The target was a bacterial DUF2795 domain-containing protein, possibly a single domain of it.

Target sequence: MATVNPIQVQKFLSGMDYPASKEEIVTHAQSQGADDKVMQTLQQLPDESFQTPADVSQAIGRIE

Starting nanobody, numbered sequentially along the chain: QVQLQESGGGLVQTGGSLRLSCKASGRTSSINAIAWSRQAPGKQREFVASINWATGSTYYSGSVKGRFTVSRDNAKETVYLQMNDLKPEDSAVYYCAALGQVDTPGPKRFRFYWGRGTQVTVSS

Every structure and every effect on binding described here was computed, and none was measured.

The first trial, N32W+L99V+F112T, was predicted to bind better than the starting design. In the binder's CDR1, N32 had only grazed the target's S31, whereas tryptophan lay against S31 and Q32. In CDR3, position 99 moved from the target's H28 to T27 and S31, and position 112 kept E24 but gave up T27. The broad indole ring may have helped by covering more of the target's helix, though the substitutions were not tested separately. This design became the reference.

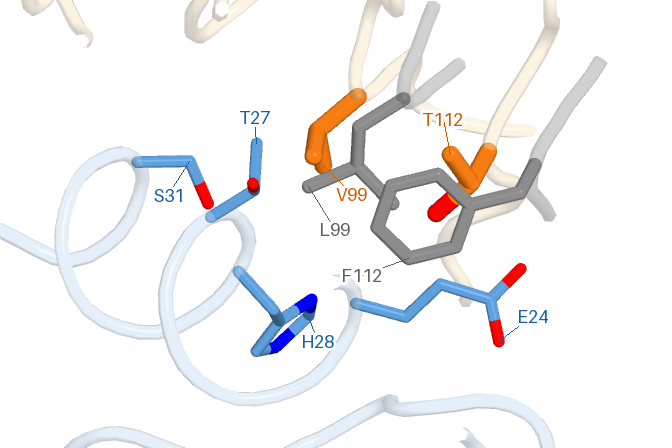
L99V and F112T beside the target's E24, T27, H28 and S31, with old side chains gray, new ones orange and target residues blue. Each close-up shows one of several predicted models, with close polar atoms joined by dashes; the text follows the consensus of the predictions, so the two can differ.

A33N+T58S+T112Y was far less likely to bind, by the model, which could not place it reliably. The binder's A33 had rested on the target's S31 and its T112 on E24, while T58 was peripheral. Enlarging either contact residue could have crowded the interface.

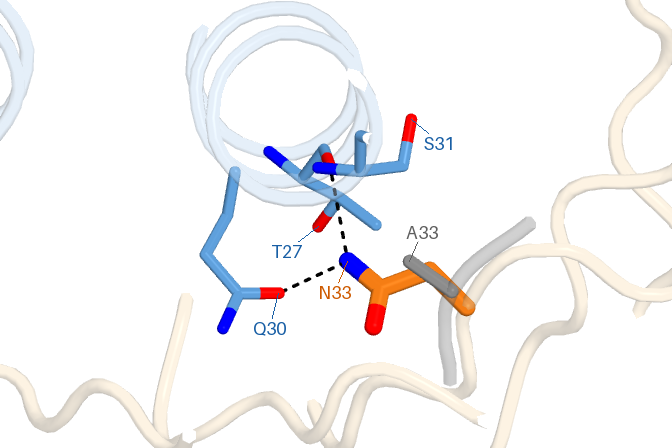
A33N with the target's T27, Q30 and S31.

For A33G+Y59R+V99A, the predicted effect was strongly negative, with no dependable complex. The substitutions trimmed two side chains that met the target's S31, and put a flexible, charged arginine where CDR2's tyrosine had covered the target's D36, M39 and Q43. Lost nonpolar contact was a plausible cause.

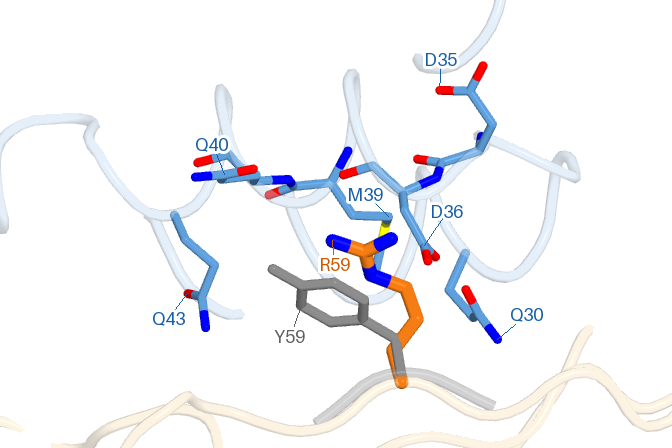
Y59R laid onto the reference pose, near the target's D36, M39 and Q43.

S50P+T58S+F110G was predicted to bind worse. Proline still touched the target's Q30 and added V26, and position 58 remained marginal. Glycine at CDR3 position 110 kept the backbone hydrogen bond to the target's G15 but lost the ring's contacts with G15, H28 and Q32, suggesting that the ring contributed something of its own.

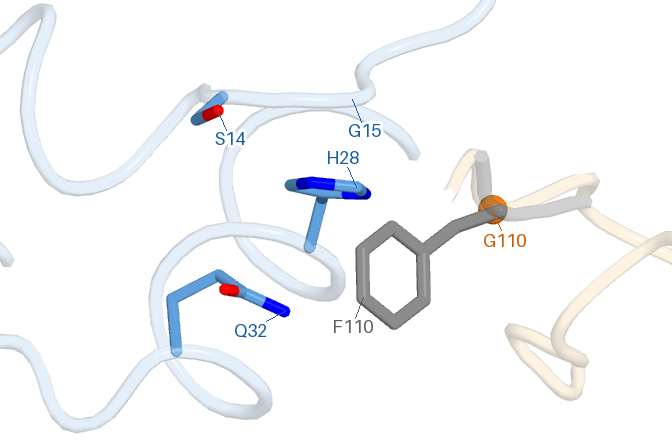
F110G with the target's G15, H28 and Q32.

The next trial, N52D+Y59F+R109Q, had a large negative predicted effect and gave no trustworthy pose. In CDR2, N52 had hydrogen-bonded to the backbone of the target's Q30. Aspartate lacks the amide that can donate to a backbone carbonyl, a possible explanation. The binder also lost the hydroxyl of Y59 and the charge of R109, which had lain loosely near the target's D17.

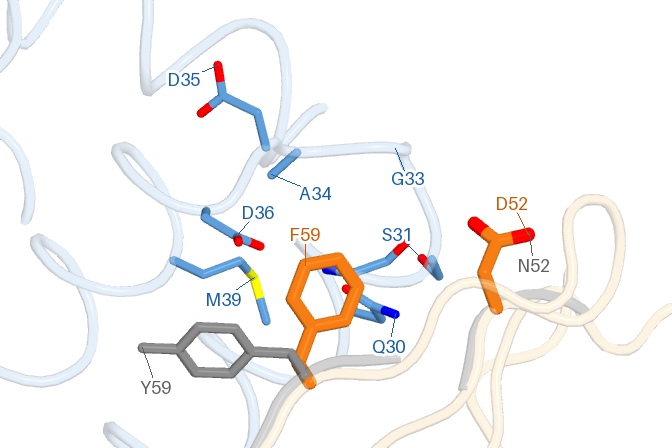
Y59F and N52D laid onto the reference pose, near the target's Q30, S31, D36 and M39.

A33I+N52L+F110I was predicted to bind much worse, and its placement was uncertain. It added bulk against the target's S31, removed the side chain that hydrogen-bonded to Q30, and took the aromatic ring away from H28. Any of these could have been responsible.

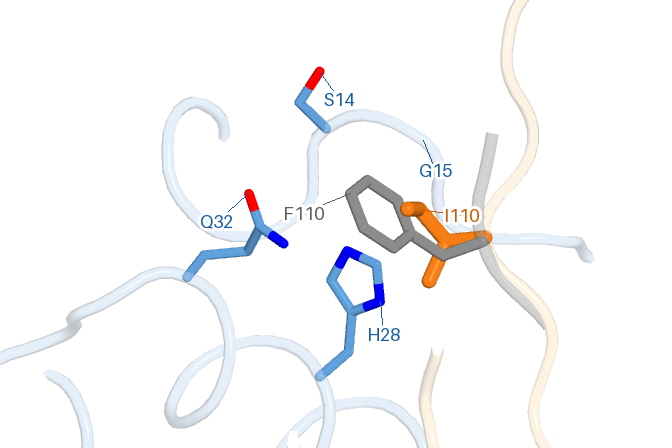
F110I with the target's G15, H28 and Q32.

W53T+Y59F+P107E was more likely to bind, by the model. Positions 53 and 107 had no lasting target contact before or after. F59 kept the target's M39 and Q43 and exchanged D36 for Q40, a reasonable setting for a nonpolar ring beside a methionine. The binder's A33 also reached the target's Q30, and its S50 gained a hydrogen bond there. All three substitutions entered the reference, and the result suggested that Y59F alone had not caused the fifth trial's decline.

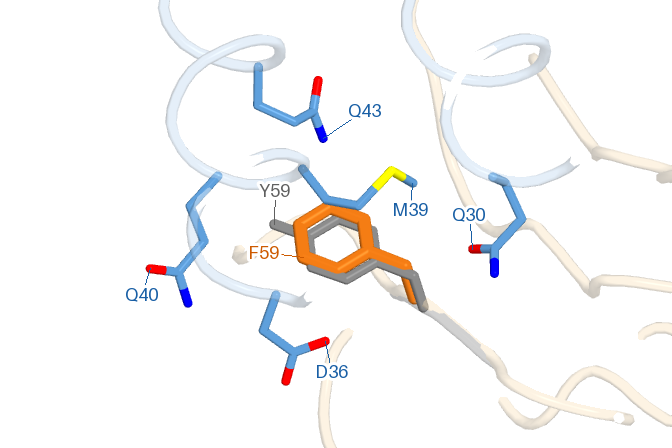
Y59F with the target's D36, M39, Q40 and Q43.

The predicted effect of I34M+D103P+P105Y was positive. None of these positions, one in CDR1 and two in CDR3, touched the target steadily in either design, but the binder's R109 formed a salt bridge with the target's D17. A change in CDR3's shape might have positioned the arginine, though the contacts did not establish this. The variant became the new reference.

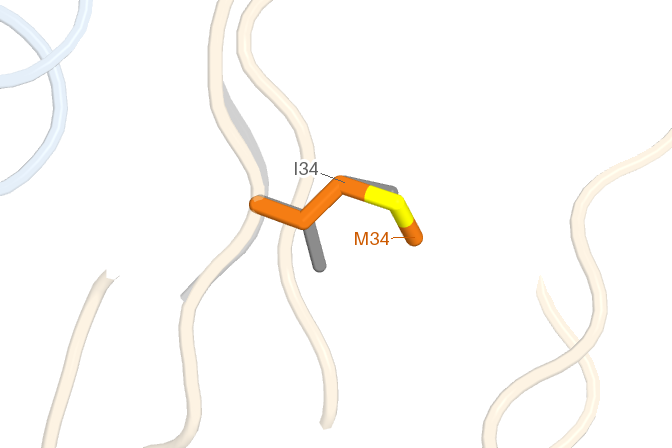
I34M, with no target residue close enough to be drawn.

N52S+F59L+F110T was predicted to bind far worse. The shorter serine lost the hydrogen bond to the target's Q30, and leucine kept M39 and Q43 but not Q40. T110 left the target's G15, H28 and Q32 to hydrogen-bond with D17 and touch E24. The binder shifted, pulling its A33 and A35 from their usual partners, and the new polar contacts apparently did not compensate.

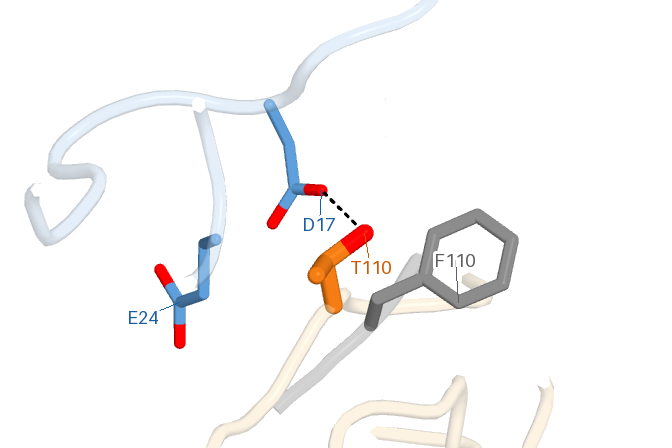
F110T near the target's D17 and E24, with the old binder laid onto the new pose.

By the model, N52S+R109K+F110H was much less likely to bind, and no convincing pose emerged. Lysine preserved the charge that had paired with the target's D17, but with less reach. Histidine offered H28 a smaller, more polar ring, and serine again shortened the side chain facing Q30.

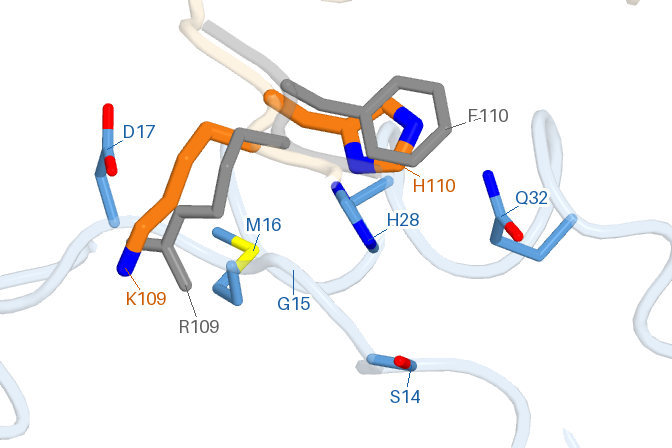
F110H and R109K with the target's G15, D17, H28 and Q32.

A33F+S57A+F59L had a strongly negative predicted effect and could not be placed with confidence. The binder's S57 had bonded to the target's Q30 through its backbone, which alanine could in principle still do. Likelier problems were a large ring in alanine's spot against Q30 and S31, or the loss of the ring over M39.

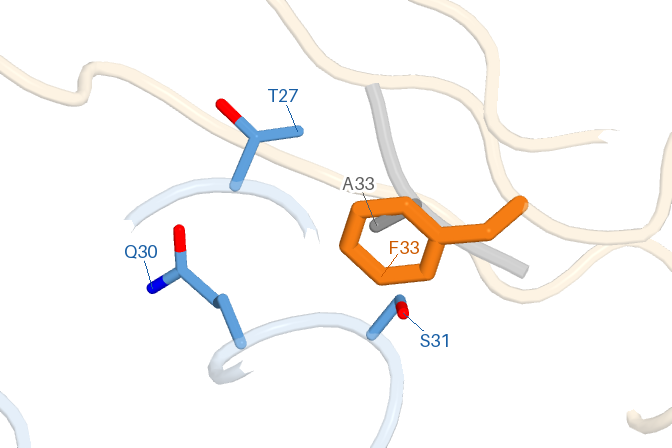
A33F with the target's T27, Q30 and S31.

W32S+A35N+S57T was predicted to bind much worse. N35 added a hydrogen bond to the target's T27 and T57 kept the backbone bond to Q30, but S32 scarcely reached S31, and the binder's S50 lost its packing against Q30. Those losses may have outweighed the added bond.

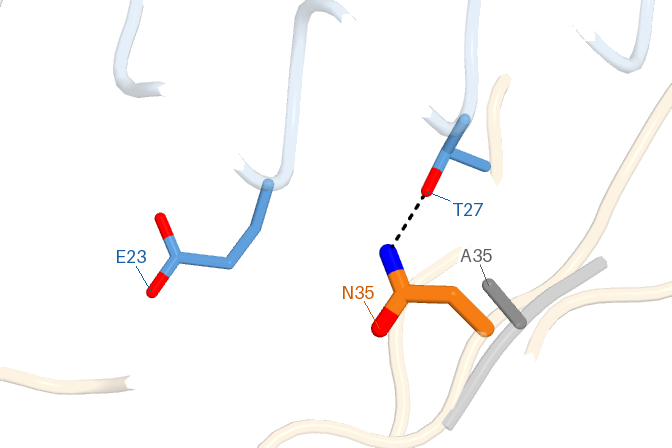
A35N with the target's E23 and T27.

For A54K+F59Y+V99H, the predicted effect was large and negative. K54 stayed clear of the target. Y59 regained the target's D36 and hydrogen-bonded to the backbone of Q40, while H99 kept T27, left S31 and hydrogen-bonded to H28. These contacts did not explain the decline, although burying polar groups can cost more than their bonds return.

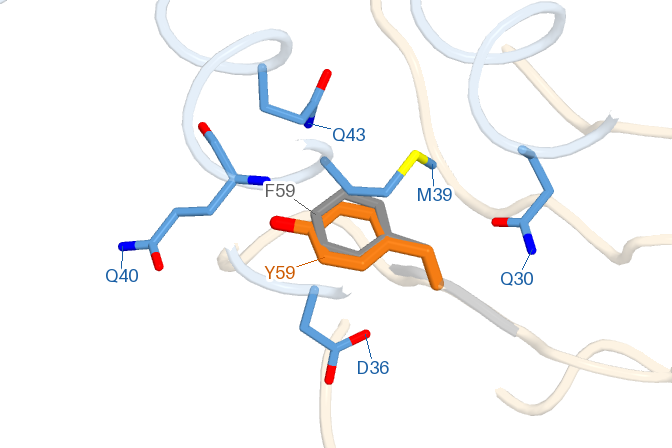
F59Y with the target's D36, M39, Q40 and Q43.

T58Q+F59Y+F110T was far less likely to bind, by the model, with no reliable pose. Position 58 had only skimmed the target's Q30 and D36, and tyrosine at 59 had been compatible with earlier complexes. That made the loss of F110's ring beside the target's H28 a leading suspect.

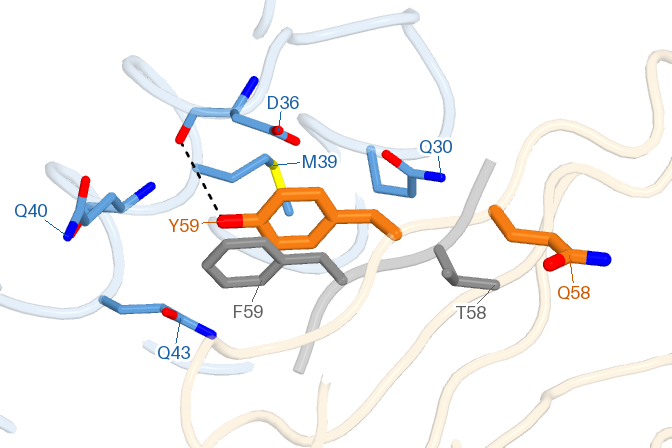
F59Y and T58Q with the target's Q30, D36, M39 and Q40.

A33D+N52H+S57G was predicted to bind far worse, leaving the complex uncertain. All three binder positions had contacted the target's Q30. A charge in place of a methyl group, a ring in place of an amide and a more flexible backbone could each have disturbed that cluster.

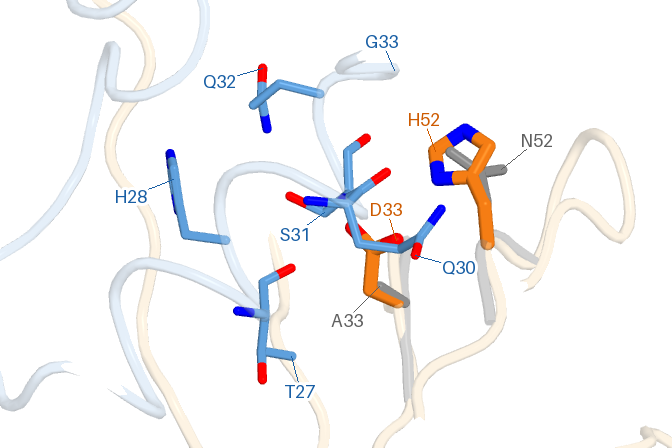
A33D and N52H laid onto the reference pose, near the target's Q30, S31 and Q32.

The predicted effect of A33M+S50T+K108R was also strongly negative, without a credible pose. The binder's K108 had only brushed the target's G15. Its A33 and S50, however, both lay against Q30, where a long methionine or even threonine's extra methyl may have lacked room.

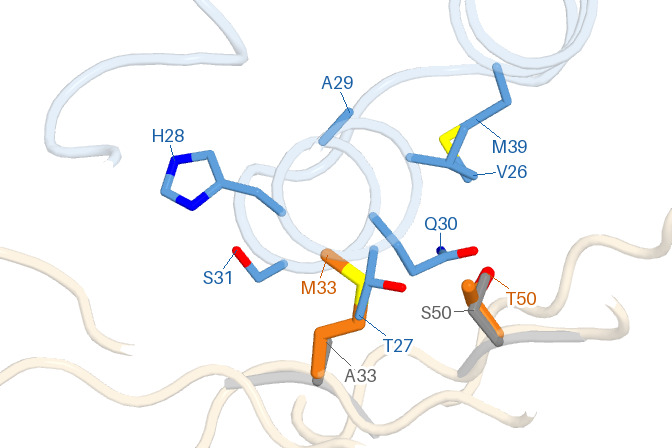
A33M and S50T laid onto the reference pose, near the target's T27, Q30 and S31.

T58Q+F59V+R109S was predicted to bind much worse. Q58 remained marginal. Valine kept the target's M39 and touched Q30 but lost Q40 and Q43, and serine gave up the salt bridge to D17. Shortening both side chains probably weakened two separate parts of the interface.

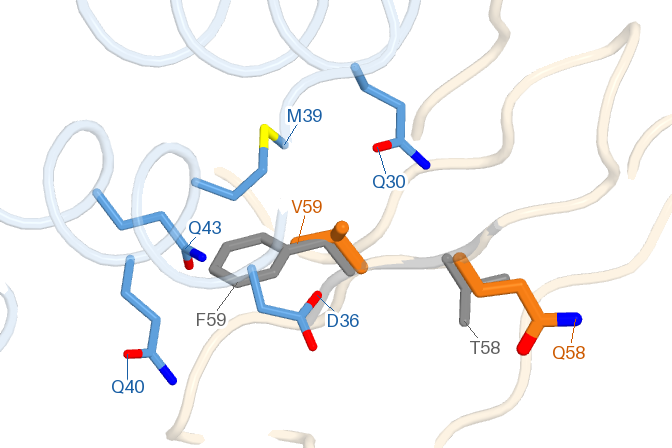
F59V and T58Q with the target's Q30, M39, Q40 and Q43.

By the model, S50H+I51L+F110P was far less likely to bind and had no dependable placement. Position 51 had hardly met the target, but histidine added bulk beside the target's Q30. Proline removed F110's aromatic ring and, lacking a backbone NH, could not donate a hydrogen bond to the target's G15.

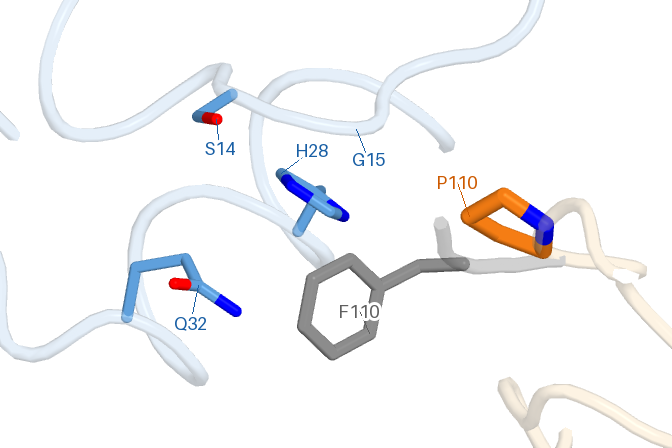
F110P with the target's G15, H28 and Q32.

A33S+I51W+R109Y had a large negative predicted effect. S33 kept the target's S31 but lost Q30, which W51 only grazed. Y109 hydrogen-bonded to D17 and lay against it, but could not pair charges with it. The binder's W32, A35 and R45 also lost contacts, suggesting a broader change in fit.

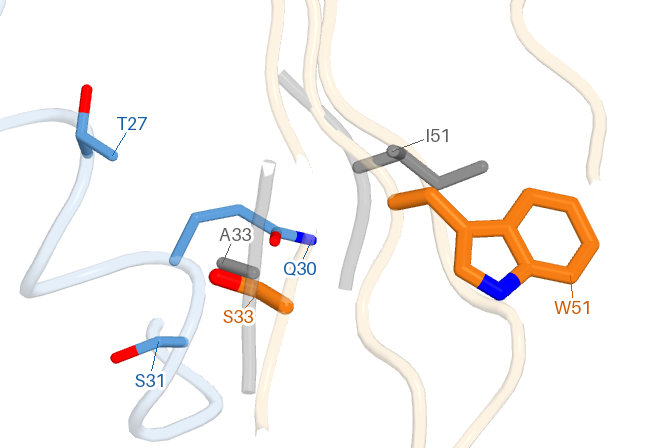
A33S and I51W with the target's T27, Q30 and S31.

The best design was the reference from the eighth trial, carrying N32W+I34M+W53T+Y59F+L99V+D103P+P105Y+P107E+F112T. It was predicted to bind far better than the start, with a confidently modelled interface.

Final sequence: QVQLQESGGGLVQTGGSLRLSCKASGRTSSIWAMAWSRQAPGKQREFVASINTATGSTFYSGSVKGRFTVSRDNAKETVYLQMNDLKPEDSAVYYCAAVGQVPTYGEKRFRTYWGRGTQVTVSS

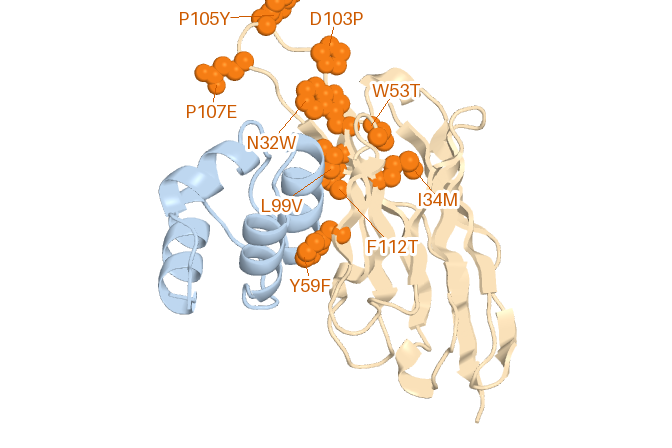
The final complex, with the target pale blue, the binder pale orange and side chains that differ from the start as orange spheres.

Because substitutions always came in groups, preferences at single positions remained inferences. The predictions favored a close fit along the target's helix from E23 to Q32. That meant small binder side chains at A33, A35 and V99 against the target's T27, Q30 and S31, with the broad W32 alongside. The target's Q30 was best served by hydrogen bonds from the binder's S50, N52 and S57 backbone. Framework residues, including R45, F47 and W114, covered the target's E23, E24 and V26 and were never varied.

On either side, the predictions favored aromatic rings: the binder's F59 over the target's M39, Q40 and Q43, and its F110 against G15, H28 and Q32, with a backbone bond to G15. They also favored a long, positive side chain at binder position 109 to pair with the target's D17. Every variant that replaced A33, S50, N52 or F110 was predicted to bind worse. The changes to avoid were crowding the target's Q30 and S31, removing those aromatic rings, and trading a close fit for extra hydrogen bonds.